# Fitting a minibinder to a SnoaL-like domain

How do you cover a greasy patch without stranding the polar groups around it? This site on a SnoaL-like domain-containing protein from Mycobacteriales mixes leucines, alanines and methionines, which favor burial, with arginines and exposed backbone, which need water or a polar partner. Our 70-residue minibinder has to accommodate both.

Target sequence: MAATRRRPQPPGLRPQVSGALQLSREEQLSREELVMRHIAAENARDLDGAMATFSYPRYEIIPTGMIFDGDEAVRAMLQQQWAALPLLQYSAEAVYHGNDGLIVETRTTAPGTPVDMLSINLFGFRGPDLILERCYFDRMLLAEQLRAMP

Starting binder: MSEREEYLKSEDFRKLLEKAAKIAESGDPESIKSAISFVEYVVFAALGEDPDDELKERINKFLREEGIIK

In silico complex, binder last:
């Protein structure tokens, strides 16, 4: 699979500068609960539970440009990741809210191995509905850690 | 002479295949699956590319040469 990475350059657009969050605290907590449930399901290898948190499953892997769009592609990607590193665990260390989603600082470890890295995962929302996970991490660091596995 | 072709000829890739053979040395089907997935995941991280059928065939060929699979 080849993913095309395009960064739009929308000239003339003014970013929203106010910093004003237009979500109620209740809406923020609902999104947090959904994302924490997603992460917990992944740690439990409850694939159906993890997929159920998406209204539309889509992963974007920023360091490689790969896109996994839809139920079948996302399921296959997660299953392969866990087959490669059965002990992989994810820990949410910080959460930051924006109007269109939330960002989680995620520590990813595989106990007993050199795999230990901090990543950024953007969870994109349409209202209460989770429709995107976008992953940012240091691919070269990961490659180095994997090379050092016994 | 692509980056992929250079990597697959490299000592790093050969050592990776040797680690895969260690993972799969029992010959148990789950260990073999894990070994293949591990090589694919490392190649994904190293090259930023989705694993393909050619890579899988190279892994299987090596495991056959090591006597781990048929």
């Amino acid at each position: 699979m080849a993913a095309t990475r395009r960064r739009p350059q929308p000239p003339g657009l003014r970013p929203q500068v106010s910093g004003a969050l237009q979500l109620s605290r209740e809406e923020q907590l609902s999104r947090e609960e959904l994302v924490m449930r997603h992460i917990a399901a992944e740690n439990a290898r409850d694939l159906d539970g993890a997929m159920a948190t998406f209204s539309y499953p889509r992963y974007e892997i920023i360091p490689t440009g790969m896109i996994f769009d839809g139920d079948e592609a996302v399921r296959a990607m997660l299953q392969q990741q866990w087959a490669a590193l059965p002990l992989l665990q994810y820990s949410a260390e910080a959460v930051y809210h924006g109007n269109d989603g939330l960002i989680v600082e995620t520590r990813t470890t595989a106990p007993g191995t050199p795999v230990d890295m901090l990543s950024i995962n953007l969870f994109g929302f349409r209202g209460p509905d989770l429709i995107l996970e976008r992953c940012y991490f240091d691919r070269m660091l990961l490659a180095e850690q994997l090379r050092a596995m016994p | 002479m692509s980056e992929r072709e250079e990597y697959l000829k490299s000592e790093d890739f050969r050592k990776l295949l040797e680690k895969a053979a260690k993972i799969a040395e029992s010959g148990d089907p789950e260990s073999i699956k894990s070994a293949i997935s591990f090589v694919e995941y490392v190649v994904f991280a190293a090259l930023g590319e989705d694993p393909d059928d050619e890579l899988k065939e190279r892994i299987n060929k090596f495991l056959r040469e090591e006597g781990i699979i048929k």

The binder's third helix lies across the nonpolar patch, its second helix reaches target Arg147 and Met149, and a loop passes target Met66. All structures here, and all verdicts on binding, are computed rather than measured.

Each variant is built on the working design, the best so far, and replaces it only when predicted to bind better. Mutations always refer to the binder. Try guessing each outcome before you read it.

## The loop and the target's arginines

E49T shortens a loop glutamate that only grazes target Met66. Introduced into this binder, it is predicted to be neutral for binding. Thr49 makes no lasting contact, so there is probably little here to gain or lose.

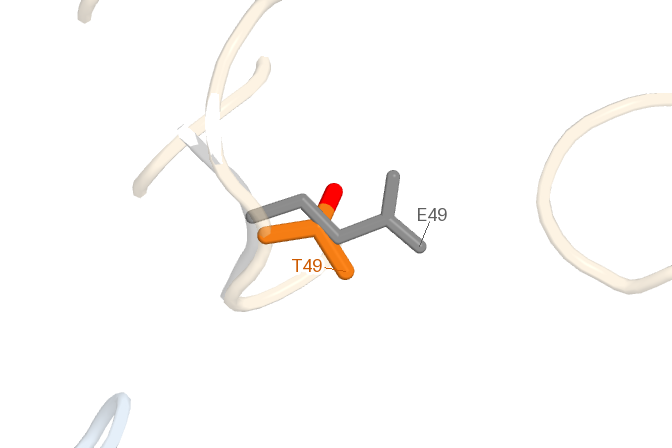
E49T, with the old side chain gray and the new orange; target residues, blue in other close-ups, are too distant to draw. Throughout, dashed lines are the polar contacts of just the one model drawn; the discussion ignores those that don't recur across predictions.

D12E+A45Y alters binder Asp12, which forms a salt bridge with target Arg147, and binder Ala45, which rests against target Leu142 and Ala143 while its backbone hydrogen-bonds to target Arg139. The computed verdict is no gain, no loss. Glu12 keeps the bridge and leans on the arginine. Tyr45 keeps the backbone bond and touches target Thr64, Phe137, Arg139 and Leu142. Broader contact need not mean a better design.

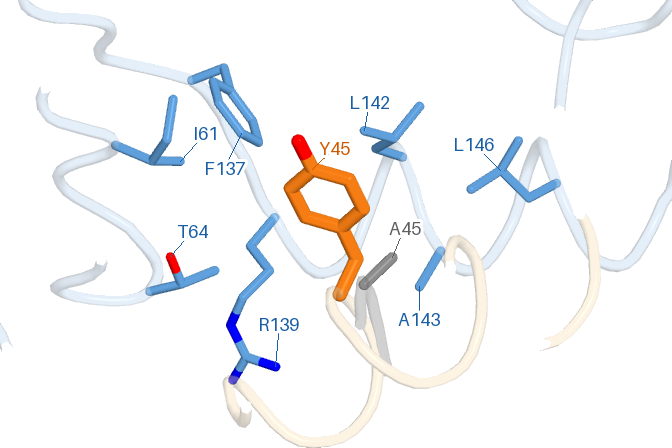
A45Y among target Ile61, Thr64, Phe137, Arg139 and Leu142.

K19V removes a lysine that hydrogen-bonds to the backbone of target Arg147 and Met149. Carrying it, the binder is predicted to be impaired in binding. No reliable bound arrangement emerges, plausibly because valine's short side chain cannot donate hydrogen bonds.

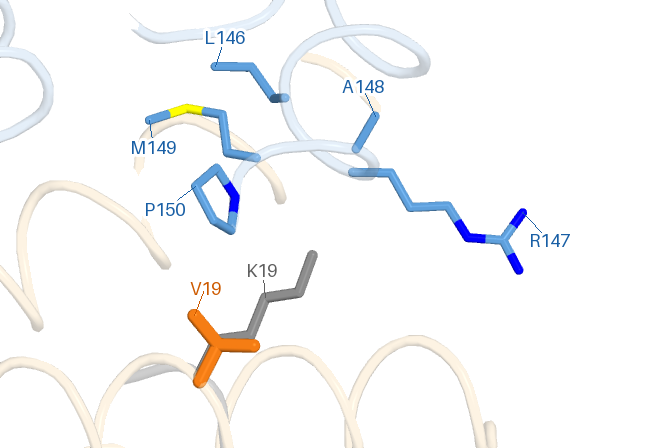
K19V laid onto the working design's pose, beside target Arg147 and Met149.

## Along the third helix

S37M enlarges a serine nestled against target Ala83 and Ala84. Relative to the working design, predicted binding deteriorates. The variant cannot be placed with confidence, though methionine may simply be too long for this close approach between helices.

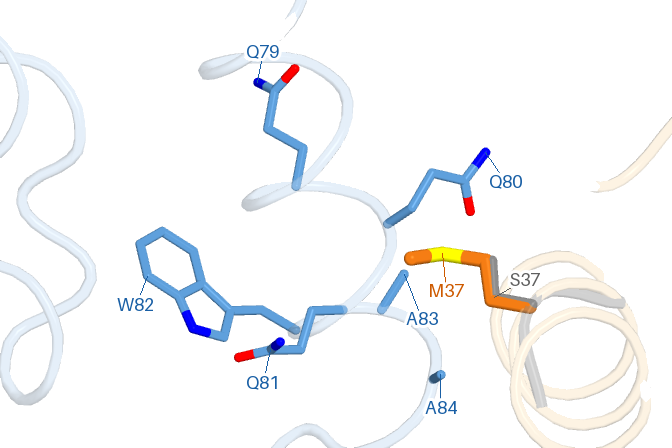
S37M laid onto the working design's pose, near target Gln80, Ala83 and Ala84.

A45V+L47Y replaces the alanine on target Leu142 and Ala143, and a leucine that skims target Arg139. This variant is expected to bind about as tightly as the working design. Val45 keeps alanine's contacts and adds target Leu146, while Tyr47 only brushes target Arg139 and Arg147. Position 45 again seems to have room to spare.

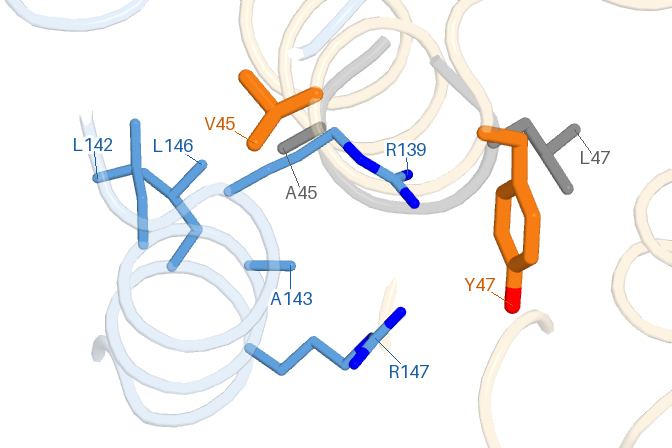
A45V+L47Y with target Arg139, Leu142, Ala143, Leu146 and Arg147.

D12E+S34Q lengthens both the aspartate paired with target Arg147 and a serine hydrogen-bonded to the backbone of target Ala83. The modelled bond with the target is stronger, and this becomes the working design. Glu12 adds packing to its salt bridge, while Gln34 trades the hydrogen bond for contact with target Pro86. Longer reach may help at either position, but neither mutation is tested alone.

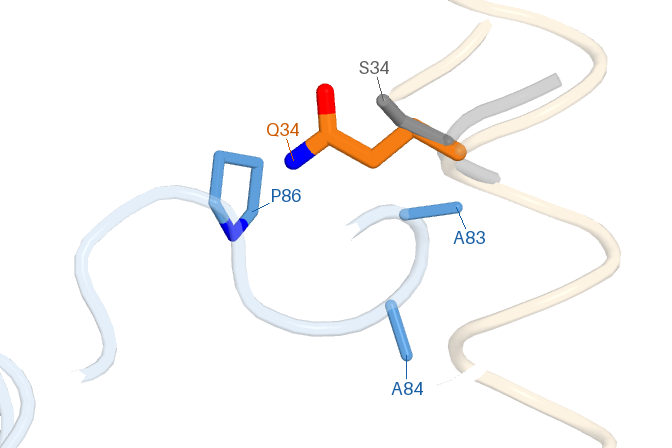
S34Q beside target Ala83, Ala84 and Pro86.

A46P+D50P puts prolines in place of an alanine whose backbone bonds to target Arg139 and an aspartate lying against target Met66. The pair is a large predicted setback for binding, and its placement is uncertain. Proline could distort the helix, constrain the loop, or both.

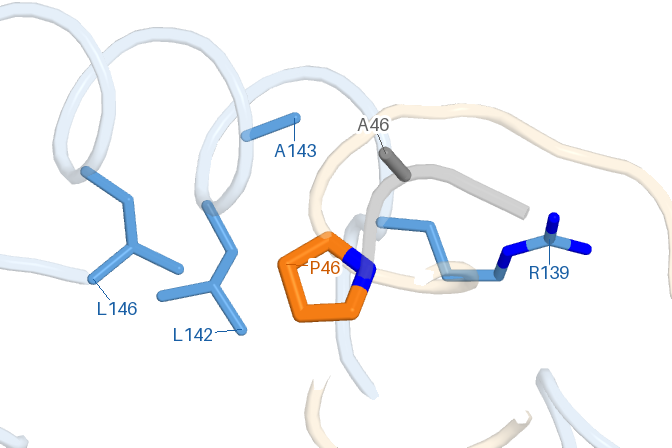
A46P near target Arg139, Leu142, Ala143 and Leu146.

K33V+A45G changes a lysine that hardly reaches target Ala83 and removes the methyl group resting on target Leu142 and Ala143. Drop this one: it is predicted to bind far worse. There is no dependable structure to inspect. Glycine may cost both packing and helix stability, although the valine could share the blame.

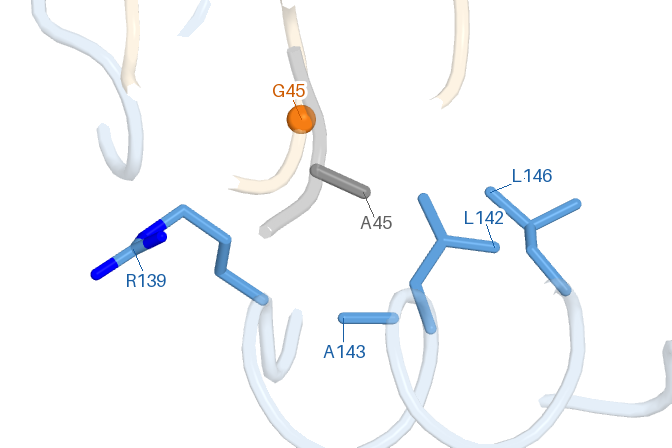
A45G facing target Arg139, Leu142, Ala143 and Leu146.

## The loop beside target Met66

D50G+P51F replaces the aspartate on target Met66 and a proline on target Met1. Carrying both mutations, the binder is greatly improved in predicted binding and becomes the working design. Gly50 scarcely meets target Met66, and Phe51 settles against target Gln80. Elsewhere, binder Lys33 gains contact with target Ala83, and binder Phe44 with target Ile61. A more flexible loop may let both ring and helix seat better.

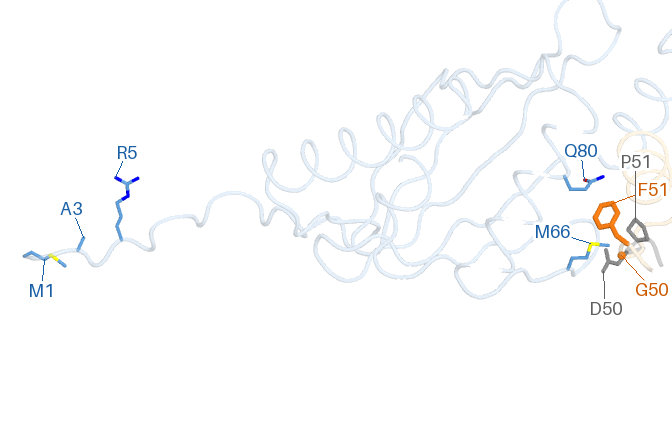
D50G+P51F with target Met1, Ala3, Arg5, Met66 and Gln80.

G50D returns that glycine, only lightly touching target Met66, to aspartate while keeping binder Phe51. Computed binding deteriorates sharply. Asp50 regains its packing on target Met66, and binder Tyr41 gains a hydrogen bond to target Gln81, but binder Lys19 loses a contact with target Pro150. Glycine therefore matters in this loop, perhaps by permitting a particular turn or by keeping charge away from the methionine.

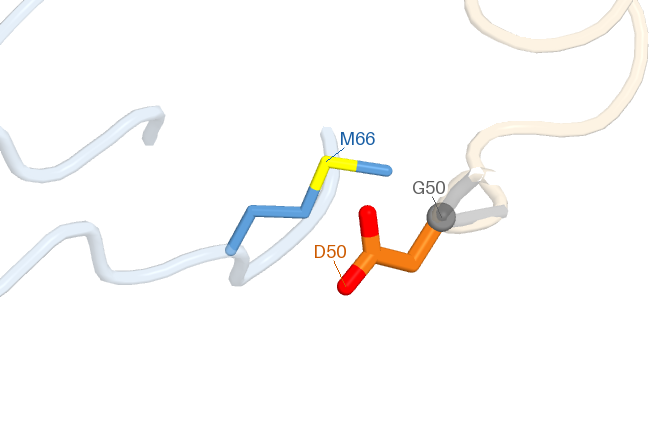
G50D next to target Met66.

## The nonpolar center and its rim

Y41K+A46Y exchanges a tyrosine spanning target Gln81, Ala84, Leu85, Leu142 and Leu146, along with the alanine bonded to target Arg139. The variant is expected to bind less tightly than the working design. Lys41 makes only glancing contacts, whereas Tyr46 keeps the backbone bond and lies against target Arg139, Met140 and Ala143. Binder Lys19 and Phe44 lose touch with target Pro150 and Phe137, respectively. Losing the central ring is a likely cost, though its effect is not isolated.

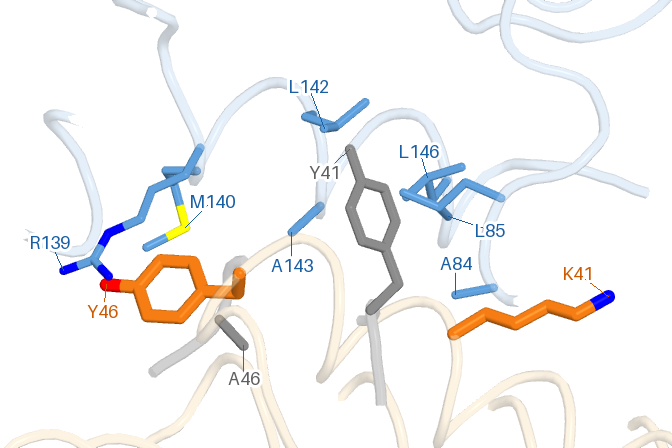
Y41K+A46Y among target Ala84, Leu85, Arg139, Met140 and Leu146.

E12K+A46S reverses the charge paired with target Arg147 and adds a hydroxyl to the alanine at target Arg139. The modelled bond with the target is weaker. Ser46 preserves the backbone bond, but Lys12 puts positive charge beside the target's Arg147, making repulsion the natural suspect. Binder Tyr41 also gains a hydrogen bond to target Gln81, while binder Lys19 leaves target Pro150.

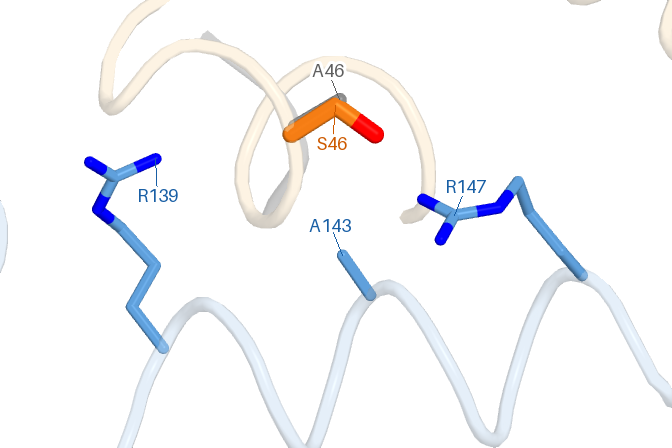
A46S with target Arg139, Ala143 and Arg147.

## Around the target's C-terminus

K19R+S37G changes the lysine that bonds to the backbone of target Arg147 and Met149 and touches target Pro150. It also trims the serine on target Ala83 and Ala84, whose backbone now bonds to target Gln80. Together, the mutations are a severe predicted setback, leaving no trustworthy pose. Arginine may fit poorly despite its matching charge, or glycine may loosen the helix.

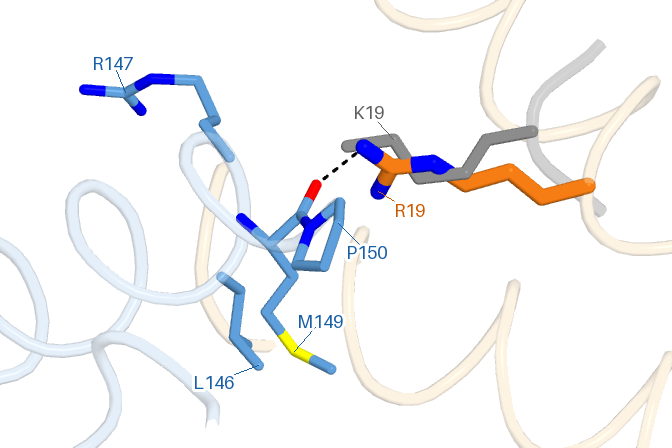
K19R beside target Leu146, Arg147, Met149 and Pro150.

K19I swaps the same backbone-binding lysine for a branched hydrocarbon. This is one to drop, with far worse computed binding. Its position on the target is unresolved, but the single mutation suggests that nonpolar bulk cannot replace the amino group.

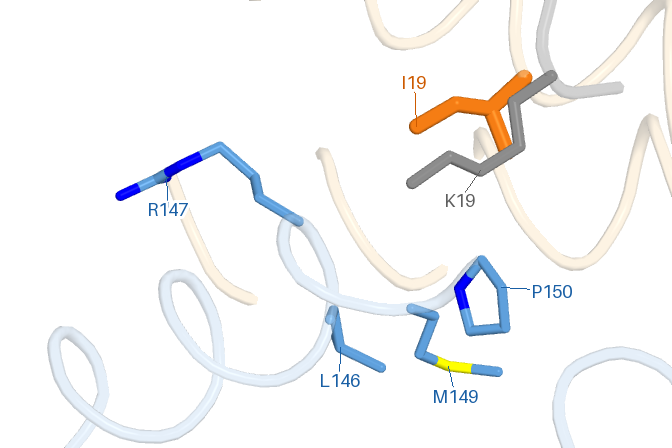
K19I near target Leu146, Arg147, Met149 and Pro150.

K19V revisits valine at this backbone contact, now with the mutations at 12, 34, 50 and 51 in place. Carrying it, the binder is heavily impaired in predicted binding. Again no convincing complex forms, so gains elsewhere apparently cannot cover for lysine's hydrogen bonds.

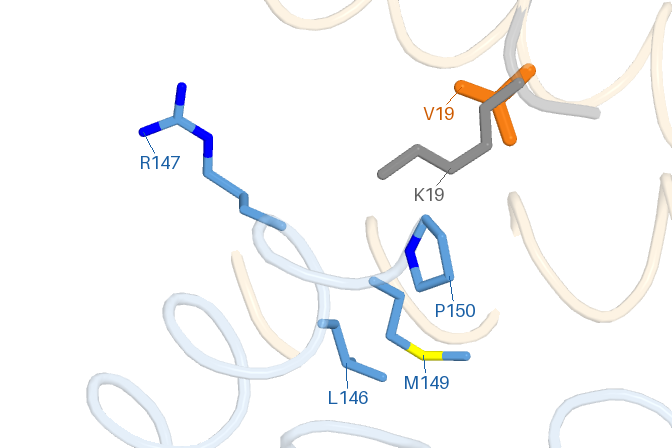
K19V with target Leu146, Arg147, Met149 and Pro150.

L16I reshapes a second-helix leucine that has no consistent target contact. Predicted binding improves, and the mutation joins the working design. Ile16 presses against target Arg147, although binder Lys19 loses target Pro150. Moving the branch probably brings nonpolar surface up to the arginine's hydrocarbon stem.

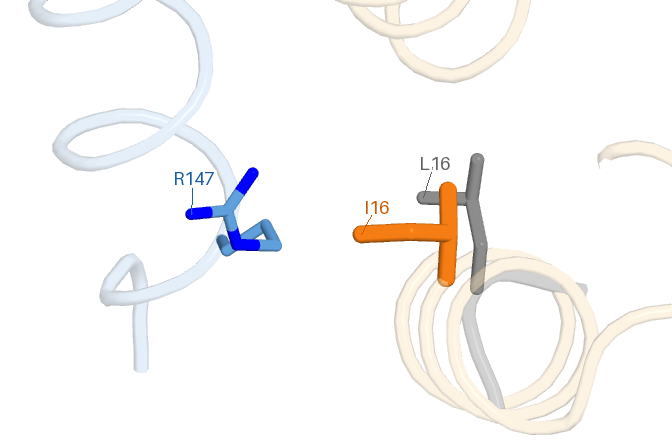
L16I beside target Arg147.

## The loop and its neighboring contacts

F51Y adds a hydroxyl to a ring that now touches target Met1, Met66 and Gln80. The variant is expected to bind about as tightly as the working design, so Phe51 stays. Tyrosine keeps the same partners, suggesting that the ring supplies the packing and the hydroxyl adds little.

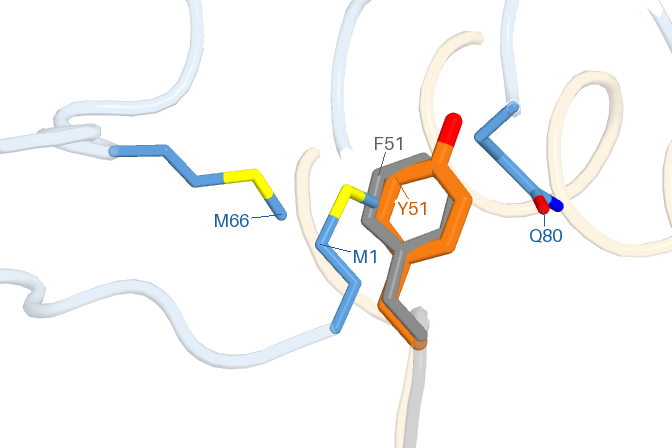
F51Y among target Met1, Met66 and Gln80.

K19W+G48E replaces the lysine bonded to target Arg147 and Met149, and a glycine whose backbone bonds to target Arg5. The modelled bond with the target is much weaker, with no clear docking arrangement. Tryptophan probably cannot reproduce lysine's hydrogen bonds, and glutamate may also disturb the turn into the loop.

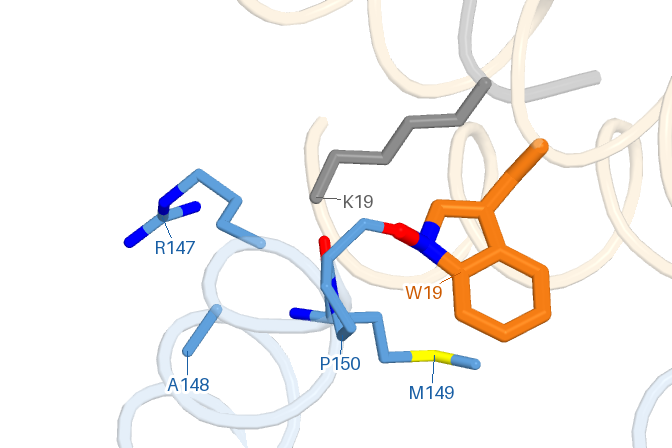
K19W near target Arg147, Ala148, Met149 and Pro150.

A46W+E49Y places aromatics at the alanine bonded to target Arg139 and the glutamate grazing target Met66. Introduced together, they are a major predicted setback for binding. Trp46 retains the backbone bond and meets target Met140 and Ala143, while Tyr49 remains peripheral. Binder Tyr41 gains a hydrogen bond to target Gln81, and binder Phe44 loses target Phe137. Bulk may shift the helix, but these contacts do not explain so large a loss.

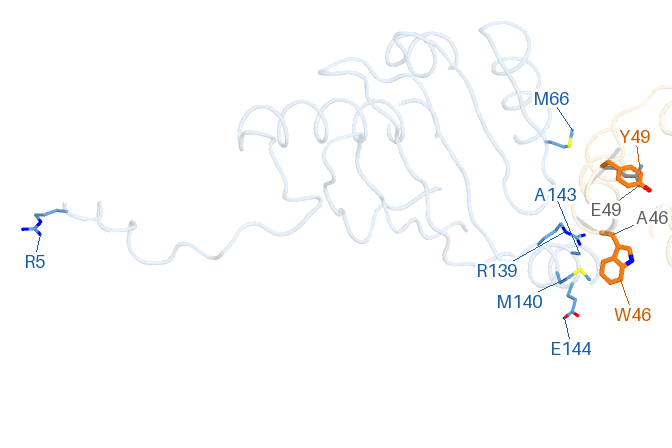
A46W+E49Y with target Met66, Arg139, Met140 and Ala143.

## The whole interface

The best design carries D12E+L16I+S34Q+D50G+P51F. It is predicted to bind far better than the start, and its interface is modelled with confidence.

Final binder: MSEREEYLKSEEFRKILEKAAKIAESGDPESIKQAISFVEYVVFAALGEGFDDELKERINKFLREEGIIK

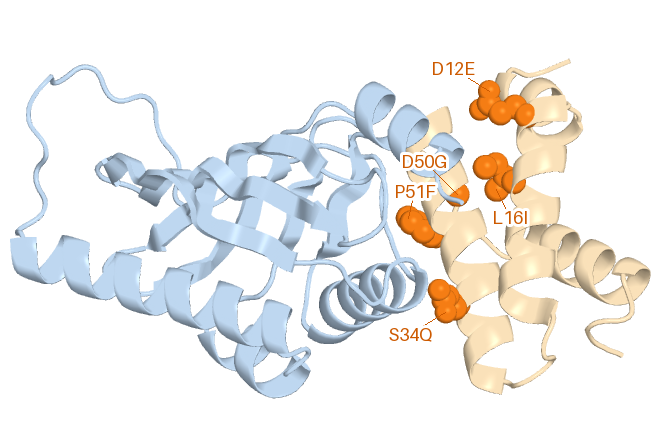
The final complex, with the target pale blue, the binder pale orange and side chains that differ from the start as orange spheres.

The predictions favor a nonpolar helical face, with binder Tyr41 at its center and Phe38, Val42 and Phe44 alongside. Binder Ala45 and Ala46 present backbone to target Arg139, and a small serine at 37 fits against the target's alanines. Variants with valine or tyrosine at 45 hold level. Methionine at 37 fares worse, as do the paired mutations that put glycine or proline in this helix, lysine at 41, or anything larger at 46.

At the rim, the predictions favor lysine at binder position 19 for the target's exposed backbone, Glu12 and Ile16 against target Arg147, and Gln34 beside target Pro86, though Glu12 and Gln34 earn their place only as a pair. They argue against hydrophobic replacements at 19 and probably against positive charge at 12. In the binder's loop, they favor keeping Gly48 with its backbone bond to target Arg5, glycine over aspartate at 50, and either phenylalanine or tyrosine at 51.